# Recognition of ribosomal protein uL5 by a helical minibinder

A surface that mixes exposed strands, nonpolar patches and charges of both signs poses a double problem: its partner must cover the hydrocarbon while compensating the polar groups it deprives of water. Such a site on large ribosomal subunit protein uL5 from Aquifex aeolicus was the target of a 91-residue minibinder. Every structure and binding outcome here came from computation, not from experiment.

Target sequence: MSATETKYVPRLYKKYKEEVVPILQKKFNYKSPMQIPRLQKIVVNMGVGEAVQDIRQLERAVEDLRAITGQQPVITRARKSEAGFKLRKGMPIGCKVTLRKERMWDFLDKLISVALPRVKDFKGLSPRSFDGRGNYAFGIAEQIVFPEIDYDKVDRIRGMDIIINTTAETDEEAFWLLSLLGLPIRSM

Starting binder sequence: GETLYDILRRNRRDPDRFAREGVRYIEEHYGLEEEDRALLFHNMRRLLRSPRLMARFERARRRAKERMSPEEFERADDNVLIMFLLRMGHQ

Structure prediction before any mutation:
């Protein structure tokens, strides 16, 4: 059987189009479909403050992000010299992956359905972590909540930042977008 | 003028206000990419909510101050905190 016409559609994208969009349009009374909030990208960032002293810690962080996201991370680097920090412009300070389209939706699904339920004593995400322009960020303390990480091969527990960029103009719109997708944000 | 550290100090008891005012300050004085904006907002709140992170920052700032002339430190003070916020790990 040929699968050339079988286009993979992420589960959460289908939910967005079929369930979330109609609810948002009704709730906020958008005048144009273009006003309806969308996910733009998810950035997964690991700050590695120790990279200056031990580059191997950065290399391990890159390996962890590659395993978790399925995408090669880019090295984040200092943009300015910091005389007091012994940093030079271009010195590595961490790594990140930018996820768009299908990879973004699949990562979000895994985050909601697999990683967050494995967080110890998880009580929900803070409703205060919106940036005032409809974007949301939070931290995962331990990479081991992701199934791609082989616990037996972990040399150090390290966390990451999850940044969700949306087209929402306000934090309220972004809150409803993300909550309706299943992100477990506590009520205000 | 007022520095980012001054904004931190006057908002020590209000992580949300520090994050709002701090991000606005950075955006106005240095410009700010969209993803860095959300990250800095999150980390400003986290810094004030964690005595351990706060202690680490204060030590780093003191060390930077000791390694510079007063004039050099005055020019670098904002970046000391900004770089700490961008490099913060999770512990």
């Amino acid at each position: 059987m040929s699968a050339t016409e079988t286009k993979y559609v992420p589960r959460l994208y289908k939910k967005y189009k079929e369930e979330v969009v109609p609810i948002l349009q009704k709730k906020f009374n958008y005048k144009s479909p273009m006003q309806i909030p969308r996910l733009q990208k998810i950035v997964v960032n690991m700050g590695v403050g120790e990279a200056v002293q031990d580059i191997r810690q950065l290399e391990r962080a890159v390996e962890d992000l590659r395993a978790i996201t399925g995408q090669q991370p880019v090295i984040t680097r200092a943009r300015k010299s910091e005389a007091g920090f012994k940093l030079r412009k271009g010195m590595p300070i961490g790594c990140k992956v930018t996820l768009r389209k299908e990879r973004m939706w699949d990562f979000l699904d895994k985050l909601i359905s697999v990683a967050l339920p494995r967080v110890k004593d998880f009580k929900g995400l803070s409703p205060r972590s919106f940036d005032g322009r409809g974007n949301y960020a939070f931290g995962i303390a331990e990479q081991i909540v992701f199934p791609e990480i082989d616990y037996d091969k972990v040399d150090r527990i390290r966390g990451m930042d999850i940044i969700i960029n949306t087209t929402a103009e306000t934090d309220e719109e972004a809150f409803w977008l993300l909550s309706l997708l299943g992100l477990p944000i506590r009520s205000m | 003028g007022e520095t980012l550290y001054d904004i931190l100090r006057r908002n020590r008891r209000d992580p949300d206000r520090f994050a709002r005012e701090g991000v606005r300050y950075i955006e106005e004085h240095y410009g700010l990419e969209e993803e860095d904006r959300a990250l800095l907002f999150h980390n400003m709140r986290r810094l004030l909510r964690s005595p351990r992170l706060m202690a680490r920052f204060e030590r780093a700032r003191r060390r930077a101050k000791e390694r510079m002339s007063p004039e050099e430190f005055e020019r670098a003070d904002d970046n000391v905190l900004i770089m700490f916020l961008l490099r913060m790990g999770h512990q």

In the starting model, binder helix 3 crossed the target's strands and reached the loop around target Asp131, while helix 5 met target Phe85, Leu87 and Ile93. A script chose the edits. Each variant was made from, and compared with, the best design so far, called the parent.

## p.Asp16Arg/p.Glu34Arg

Binder Asp16 formed a salt bridge with target Arg128, while binder Glu34 grazed target Asn135 and Asn165. For this variant, predicted affinity stayed about level, and the parent was kept.

Arg16 hydrogen-bonded to the backbone of target Arg128 but brought like charges together. Arg34 bonded to target Asn135 and the Thr166 backbone. The new bonds may have offset the lost ion pair.

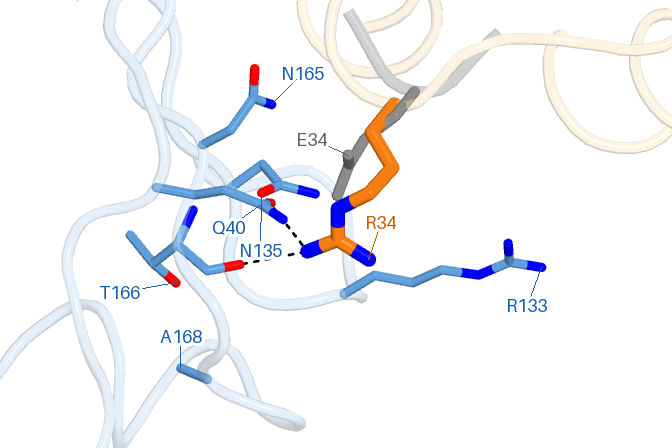
The p.Glu34Arg site near target Asn135, Asn165 and Thr166, with the old side chain gray, the new one orange and target residues blue. These views use one predicted model apiece and draw its polar contacts as dashes; the text follows the consensus of the predictions, so the two can differ.

## p.Phe41Leu

Binder Phe41 rested against target Phe130 and Asp131. With leucine, predicted affinity diminished, and the edit was dropped.

Leu41 reached only Asp131, and binder Arg37 lost its salt bridge to that residue. A branched side chain may fit this target loop less well than a flat ring.

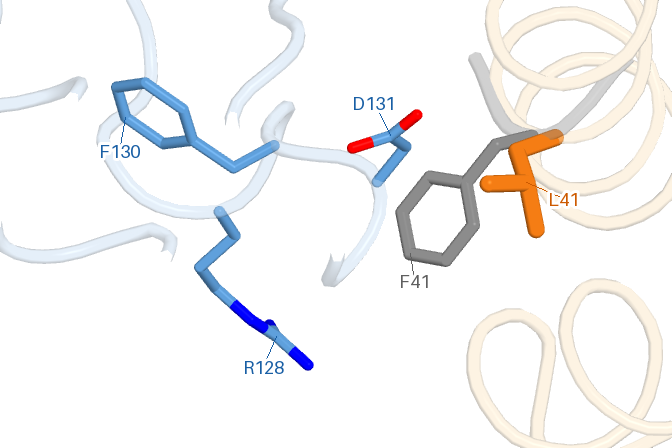
The p.Phe41Leu site with target Arg128, Phe130 and Asp131.

## p.Met83Phe/p.His90Phe

Binder Met83 lay among target Ala78, Glu82, Phe85, Leu87 and Ile93. Binder His90 hydrogen-bonded to target Asp161 and the Met160 backbone. Carrying both edits, the binder was expected to attach slightly less firmly, so the parent stood.

Phe83 kept most of methionine's neighbors. Phe90 added contact with target Ala141 but made neither hydrogen bond, a plausible cost that this pair of edits could not isolate.

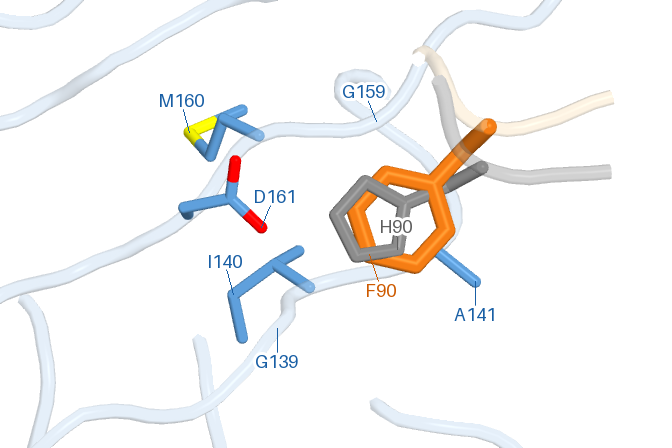
The p.His90Phe site with target Gly139, Ala141, Met160 and Asp161.

## p.Val80Ile

Binder Val80, in helix 5, touched target Phe85. Under this edit, modelled binding was roughly preserved, and the parent remained.

Ile80 had no steady target contact, although binder His42 gained a hydrogen bond to target Asp161 and binder Glu72 paired with target Lys86. Small gains and losses apparently balanced.

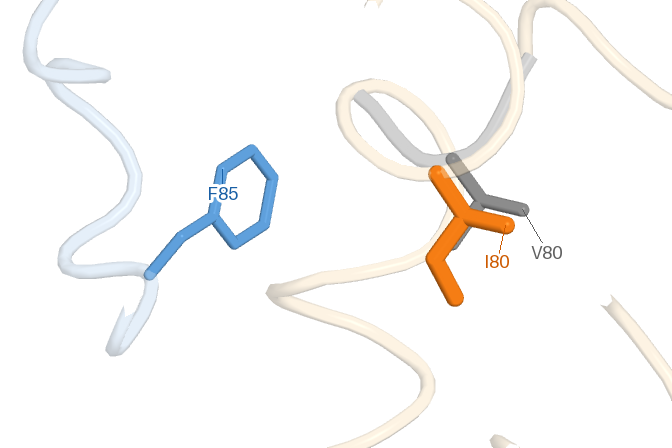
The p.Val80Ile site beside target Phe85.

## p.Arg45Asn/p.Arg67Glu

Binder Arg45 lay against target Arg128 and hydrogen-bonded to Ser129; binder Arg67 sat near the like charge of target Lys86. With both edits applied, association was predicted to weaken, and neither was kept.

Neither new residue engaged the target steadily. Removing a repulsion in helix 4 seemingly did not repay the loss of arginine's reach from helix 3.

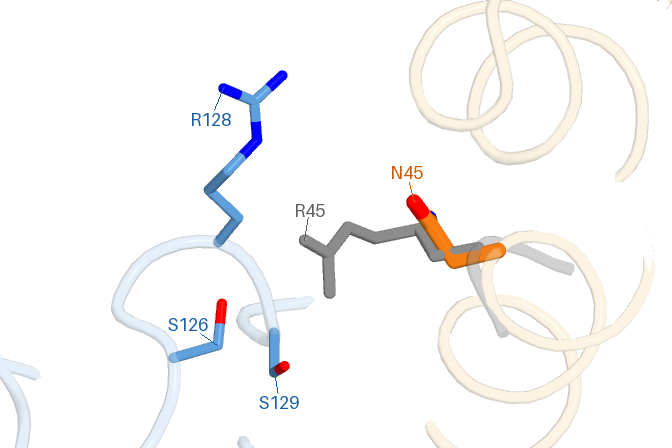
The p.Arg45Asn site with target Ser126, Arg128 and Ser129.

## p.Arg45Glu/p.Asn79His

Binder Arg45, the partner of target Arg128 and Ser129, changed along with binder Asn79, which skimmed target Lys80, Glu82 and Phe85. Computation placed the variant below the parent, and it was discarded.

His79 met target Glu82 and Ala83, but Glu45 scarcely reached Arg128 despite their opposite charges. Length and hydrogen bonding may have mattered more than charge at position 45.

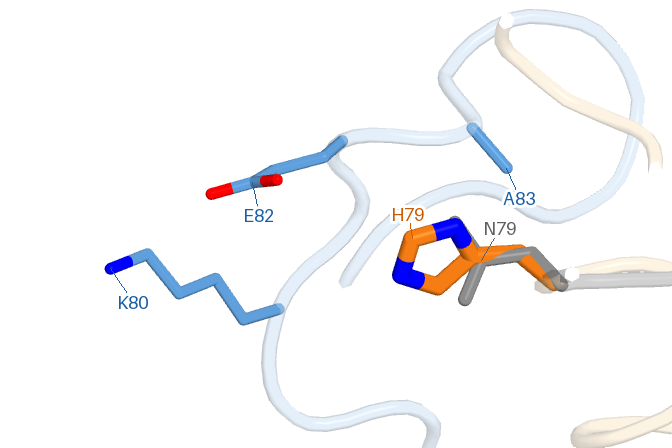
The p.Asn79His site with target Lys80, Glu82 and Ala83.

## p.Leu39Arg

Binder Leu39, in helix 3, covered target strand residues Asp161 and Ile163. For the arginine variant, predicted affinity fell sharply, and leucine stayed.

No reliable bound arrangement emerged, so new contacts could not be assigned. A long, charged side chain was probably hard to accommodate against the sheet, even beside an aspartate.

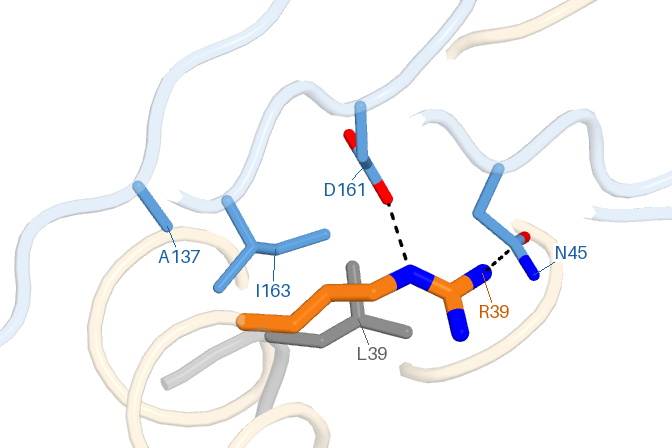
The p.Leu39Arg site with target Asn45, Ala137, Asp161 and Ile163.

## p.Glu33Trp

Binder Glu33, in the loop before helix 3, made only glancing contact with target Arg79. Computed affinity was greatly diminished, and the edit was rejected.

The complex could not be modelled with confidence. So marginal a contact did not explain the loss; tryptophan may have disturbed the loop or removed a longer-range attraction.

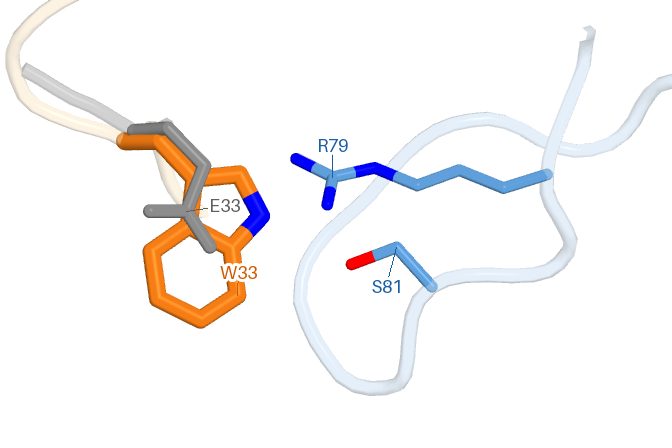
The p.Glu33Trp site with target Arg79 and Ser81.

## p.His90Tyr

Binder His90 lay over target Gly139, Gly159 and Met160, bonding to the Met160 backbone and to Asp161. Carrying tyrosine, the binder was predicted to attach more firmly, and this variant became the parent.

Tyr90 gave up the backbone bond but kept the one to target Asp161, and extended its packing to Ala141 and Asp161. Glycines leave room for a ring to approach the main chain, and tyrosine probably used that room while supplying the donor that phenylalanine lacked.

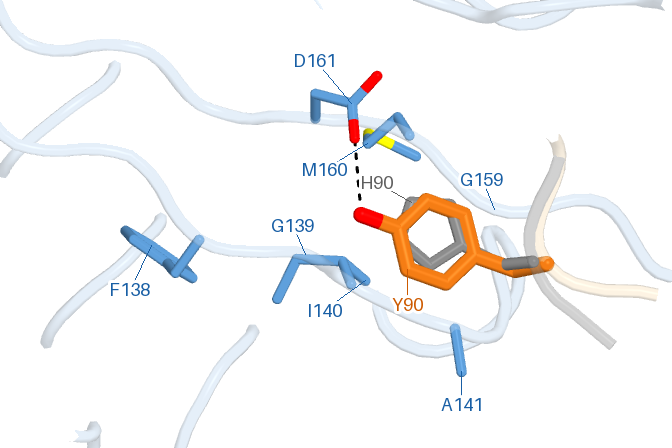
The p.His90Tyr site with target Gly139, Ala141, Gly159 and Asp161.

## p.Phe41His/p.Arg87Met

Binder Phe41 contacted target Phe130 and Asp131. Binder Arg87 leaned on target Gly49 and Ile93, with hydrogen bonds to the Val48 and Gly49 backbone. Under the paired edits, predicted binding improved, and both were carried forward.

His41 kept contact with target Asp131, while Met87 settled against target Gly49, Leu87 and Ile93. An uncharged, flexible chain plausibly suited that nonpolar patch, though neither edit could be credited alone.

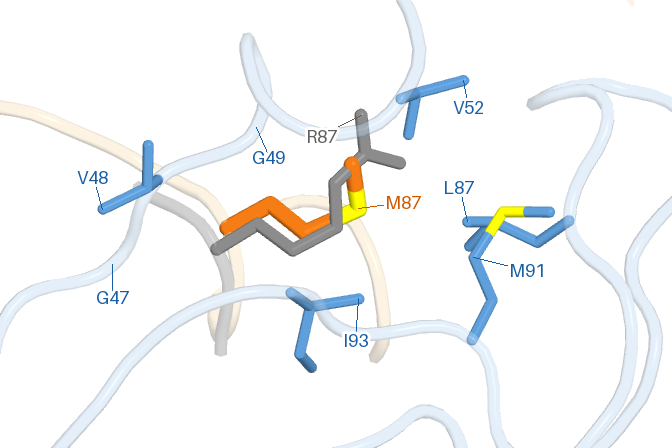
The p.Arg87Met site with target Gly49, Leu87 and Ile93.

## p.Leu86Tyr

Binder Leu86, in helix 5, only brushed target Gly47 and Ile93. When tyrosine was introduced, association was expected to strengthen, making this variant the parent.

Tyr86 remained peripheral, adding a faint contact with target Arg79, and binder Met83 lost its contact with target Ile93. These changes did not account for the gain.

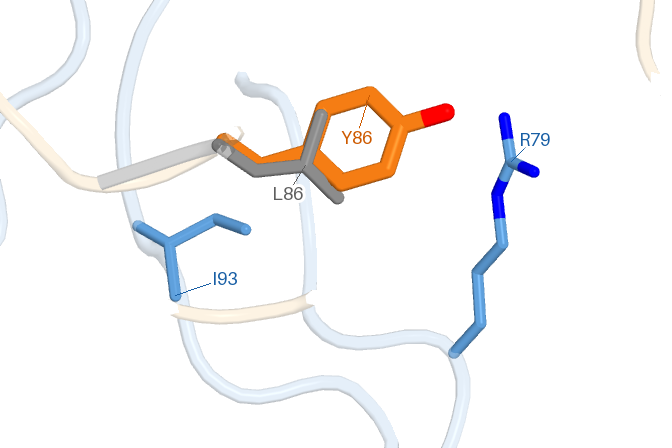
The p.Leu86Tyr site with target Arg79 and Ile93.

## p.Met87Gln/p.Tyr90Phe

In this parent, binder Met87 touched target Gly49, Phe85, Leu87 and Ile93, and binder Tyr90 bonded to target Asp161. The calculation put the variant below the parent, which was retained.

Gln87 no longer reached target Phe85 or Leu87, and Phe90 lost Asp161. The pair added polarity at a nonpolar patch and removed it beside a carboxylate; either mismatch could have contributed.

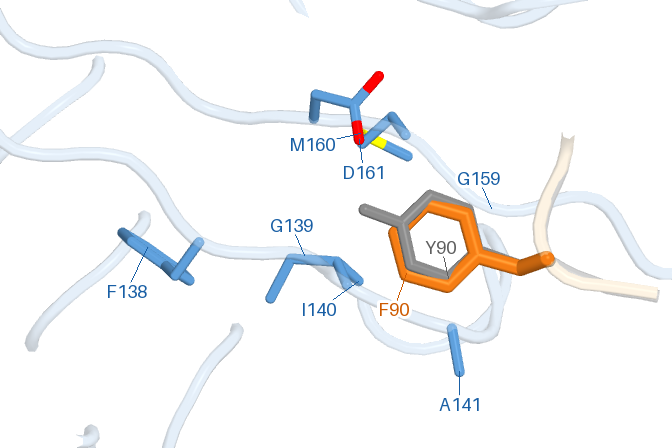
The p.Tyr90Phe site with target Gly139, Ala141, Met160 and Asp161.

## p.His42Tyr/p.Asn43Gln

Binder His42 sat on target Ala137 and Phe138 and bonded to Asp161, which binder Asn43 hardly reached. Predicted affinity was essentially retained, and the parent was unchanged.

Tyr42 bonded to the backbone of target Gly139, while Gln43 took over a bond to Asp161. Binder Arg45 lost its bond to target Ser129. The polar network seemed to be rearranged without net benefit.

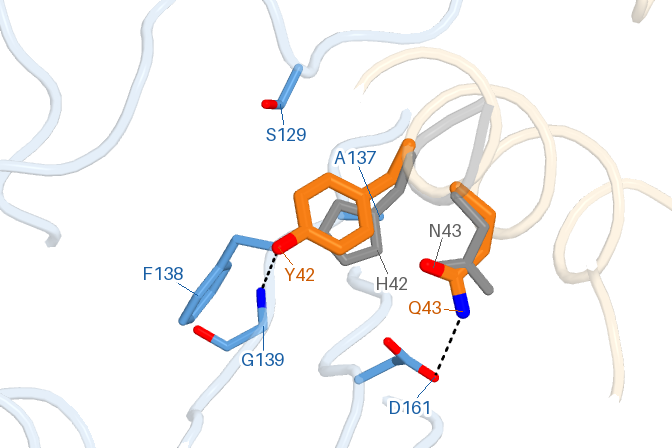
The p.His42Tyr/p.Asn43Gln sites with target Ala137, Phe138, Gly139 and Asp161.

## p.His29Asn/p.Gly89Arg

Binder His29, in helix 2, had no lasting target contact, and binder Gly89 lightly touched target Gly47. With both replaced, the binder was predicted to attach far less firmly, and the variant was abandoned.

No dependable complex was obtained. Arginine may have crowded the target or strained a loop that needed glycine, but an effect of position 29 could not be excluded.

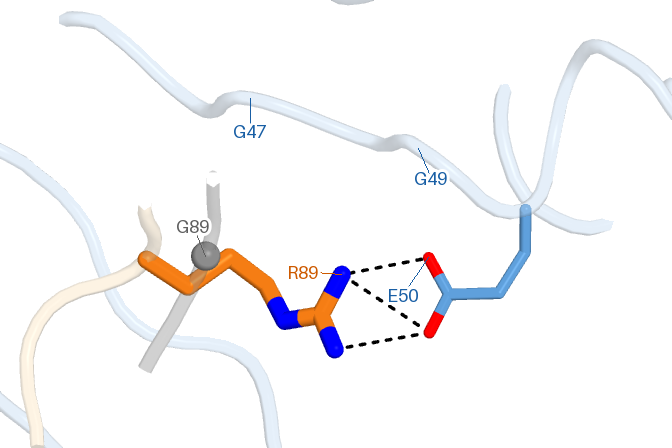
The p.Gly89Arg site with target Gly47, Gly49 and Glu50.

## p.Asn79Ile

Binder Asn79 now rested on target Lys80 and hydrogen-bonded to Glu82. Under this edit, modelled binding was impaired, so asparagine remained.

Ile79 touched target Glu82 but offered it no donor, and binder His42 and Arg46 lost their links to target Asp161. The cost probably reflected lost polar interactions, both local and distant.

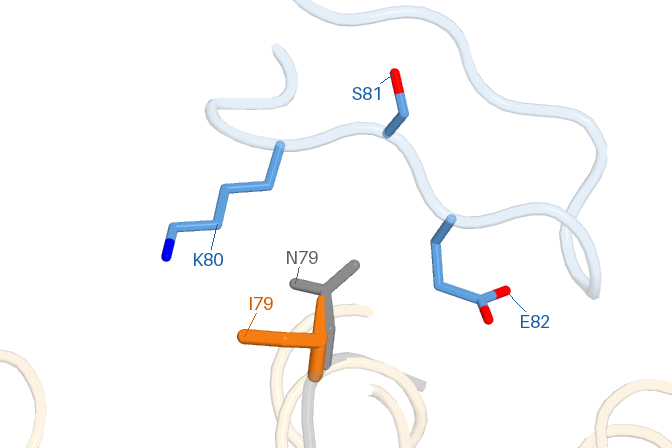
The p.Asn79Ile site with target Lys80, Ser81 and Glu82.

## p.Arg45Asn/p.Met87Phe

Binder Arg45 engaged target Arg128 and Ser129, while binder Met87 spanned target Gly49, Phe85, Leu87 and Ile93. With these edits applied, association was expected to weaken greatly, and both were dropped.

Asn45 again made no steady contact, and Phe87 lost target Phe85 and Leu87. A rigid ring may follow this patch less well than methionine, and loosening two separate regions could explain the size of the loss.

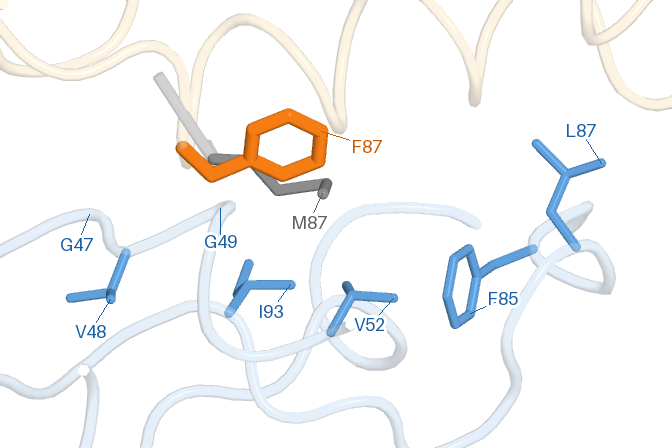
The p.Met87Phe site with target Gly49, Phe85, Leu87 and Ile93.

## p.His41Arg

Binder His41 touched target Asp131 and, in this parent, bonded to the Phe130 backbone. Prediction ranked the variant below the parent, and histidine was kept.

Arg41 preserved both interactions, but binder Arg37 lost its salt bridge and hydrogen bond to target Asp131. Two arginines one helical turn apart may have repelled each other beside a single carboxylate.

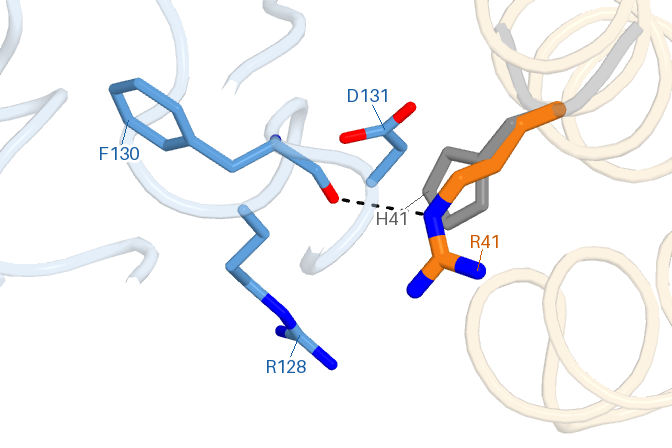
The p.His41Arg site with target Arg128, Phe130 and Asp131.

## p.Asp16Trp

Binder Asp16, in helix 2, formed an ion pair with target Arg128. For the tryptophan variant, computed affinity fell, and the parent stood.

Trp16 merely skirted target Arg128 and Phe130, and binder Arg45 no longer lay against Arg128. The lost salt bridge probably went uncompensated here, whereas the earlier Arg16 variant had gained several hydrogen bonds.

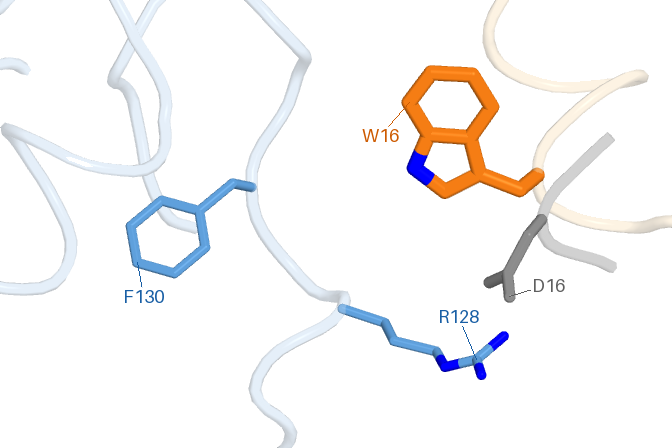
The p.Asp16Trp site with target Arg128 and Phe130.

## The resulting design: p.Phe41His/p.Leu86Tyr/p.Arg87Met/p.His90Tyr

The best design overall carried these four edits. Its interface was modelled with confidence, and its predicted binding was far better than that of the starting design.

Final binder sequence: GETLYDILRRNRRDPDRFAREGVRYIEEHYGLEEEDRALLHHNMRRLLRSPRLMARFERARRRAKERMSPEEFERADDNVLIMFLYMMGYQ

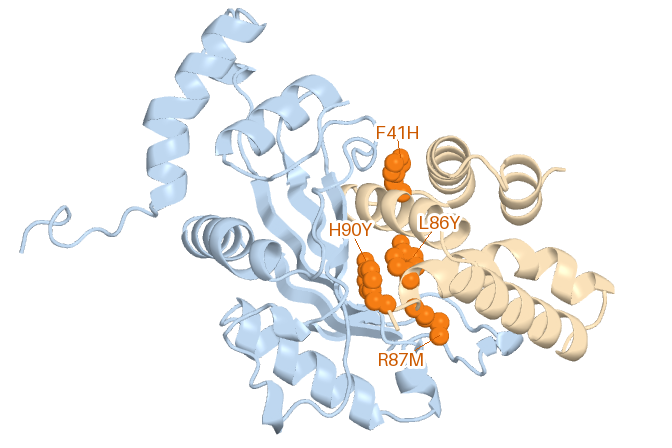
The final complex, with the target pale blue, the binder pale orange and side chains that differ from the start shown as orange spheres.

## What the predictions favored at this site

Over the target's strands, the predictions favored nonpolar leucine at binder position 39 and hydrogen-bond donors around target Asp161. Binder Tyr90 combined such a donor with a ring over target Gly139 and Gly159. At the patch of target Phe85, Leu87 and Ile93, the preferred designs carried flexible methionines at binder positions 83 and 87, though neither position was edited alone. Binder Tyr86 helped for reasons that stayed unclear.

Around these contacts, the favored binder matched polar groups individually: its Asp16 with target Arg128, its long Arg45 with target Arg128 and Ser129, and its Asn79 with target Glu82. A ring at binder position 41 left binder Arg37 paired with target Asp131. Binder Glu27, Glu35 and Asp36 supplied further salt bridges but were never varied.

Isoleucine at binder position 80 and the paired edits at 42 and 43 were tolerated. The predictions argued against arginine at 39, leucine or arginine at 41, tryptophan at 16 or 33, and isoleucine at 79. With less certainty, since the edits came in pairs, they also disfavored shortening Arg45, placing glutamine or phenylalanine at 87, enlarging Gly89 and removing the donor at 90.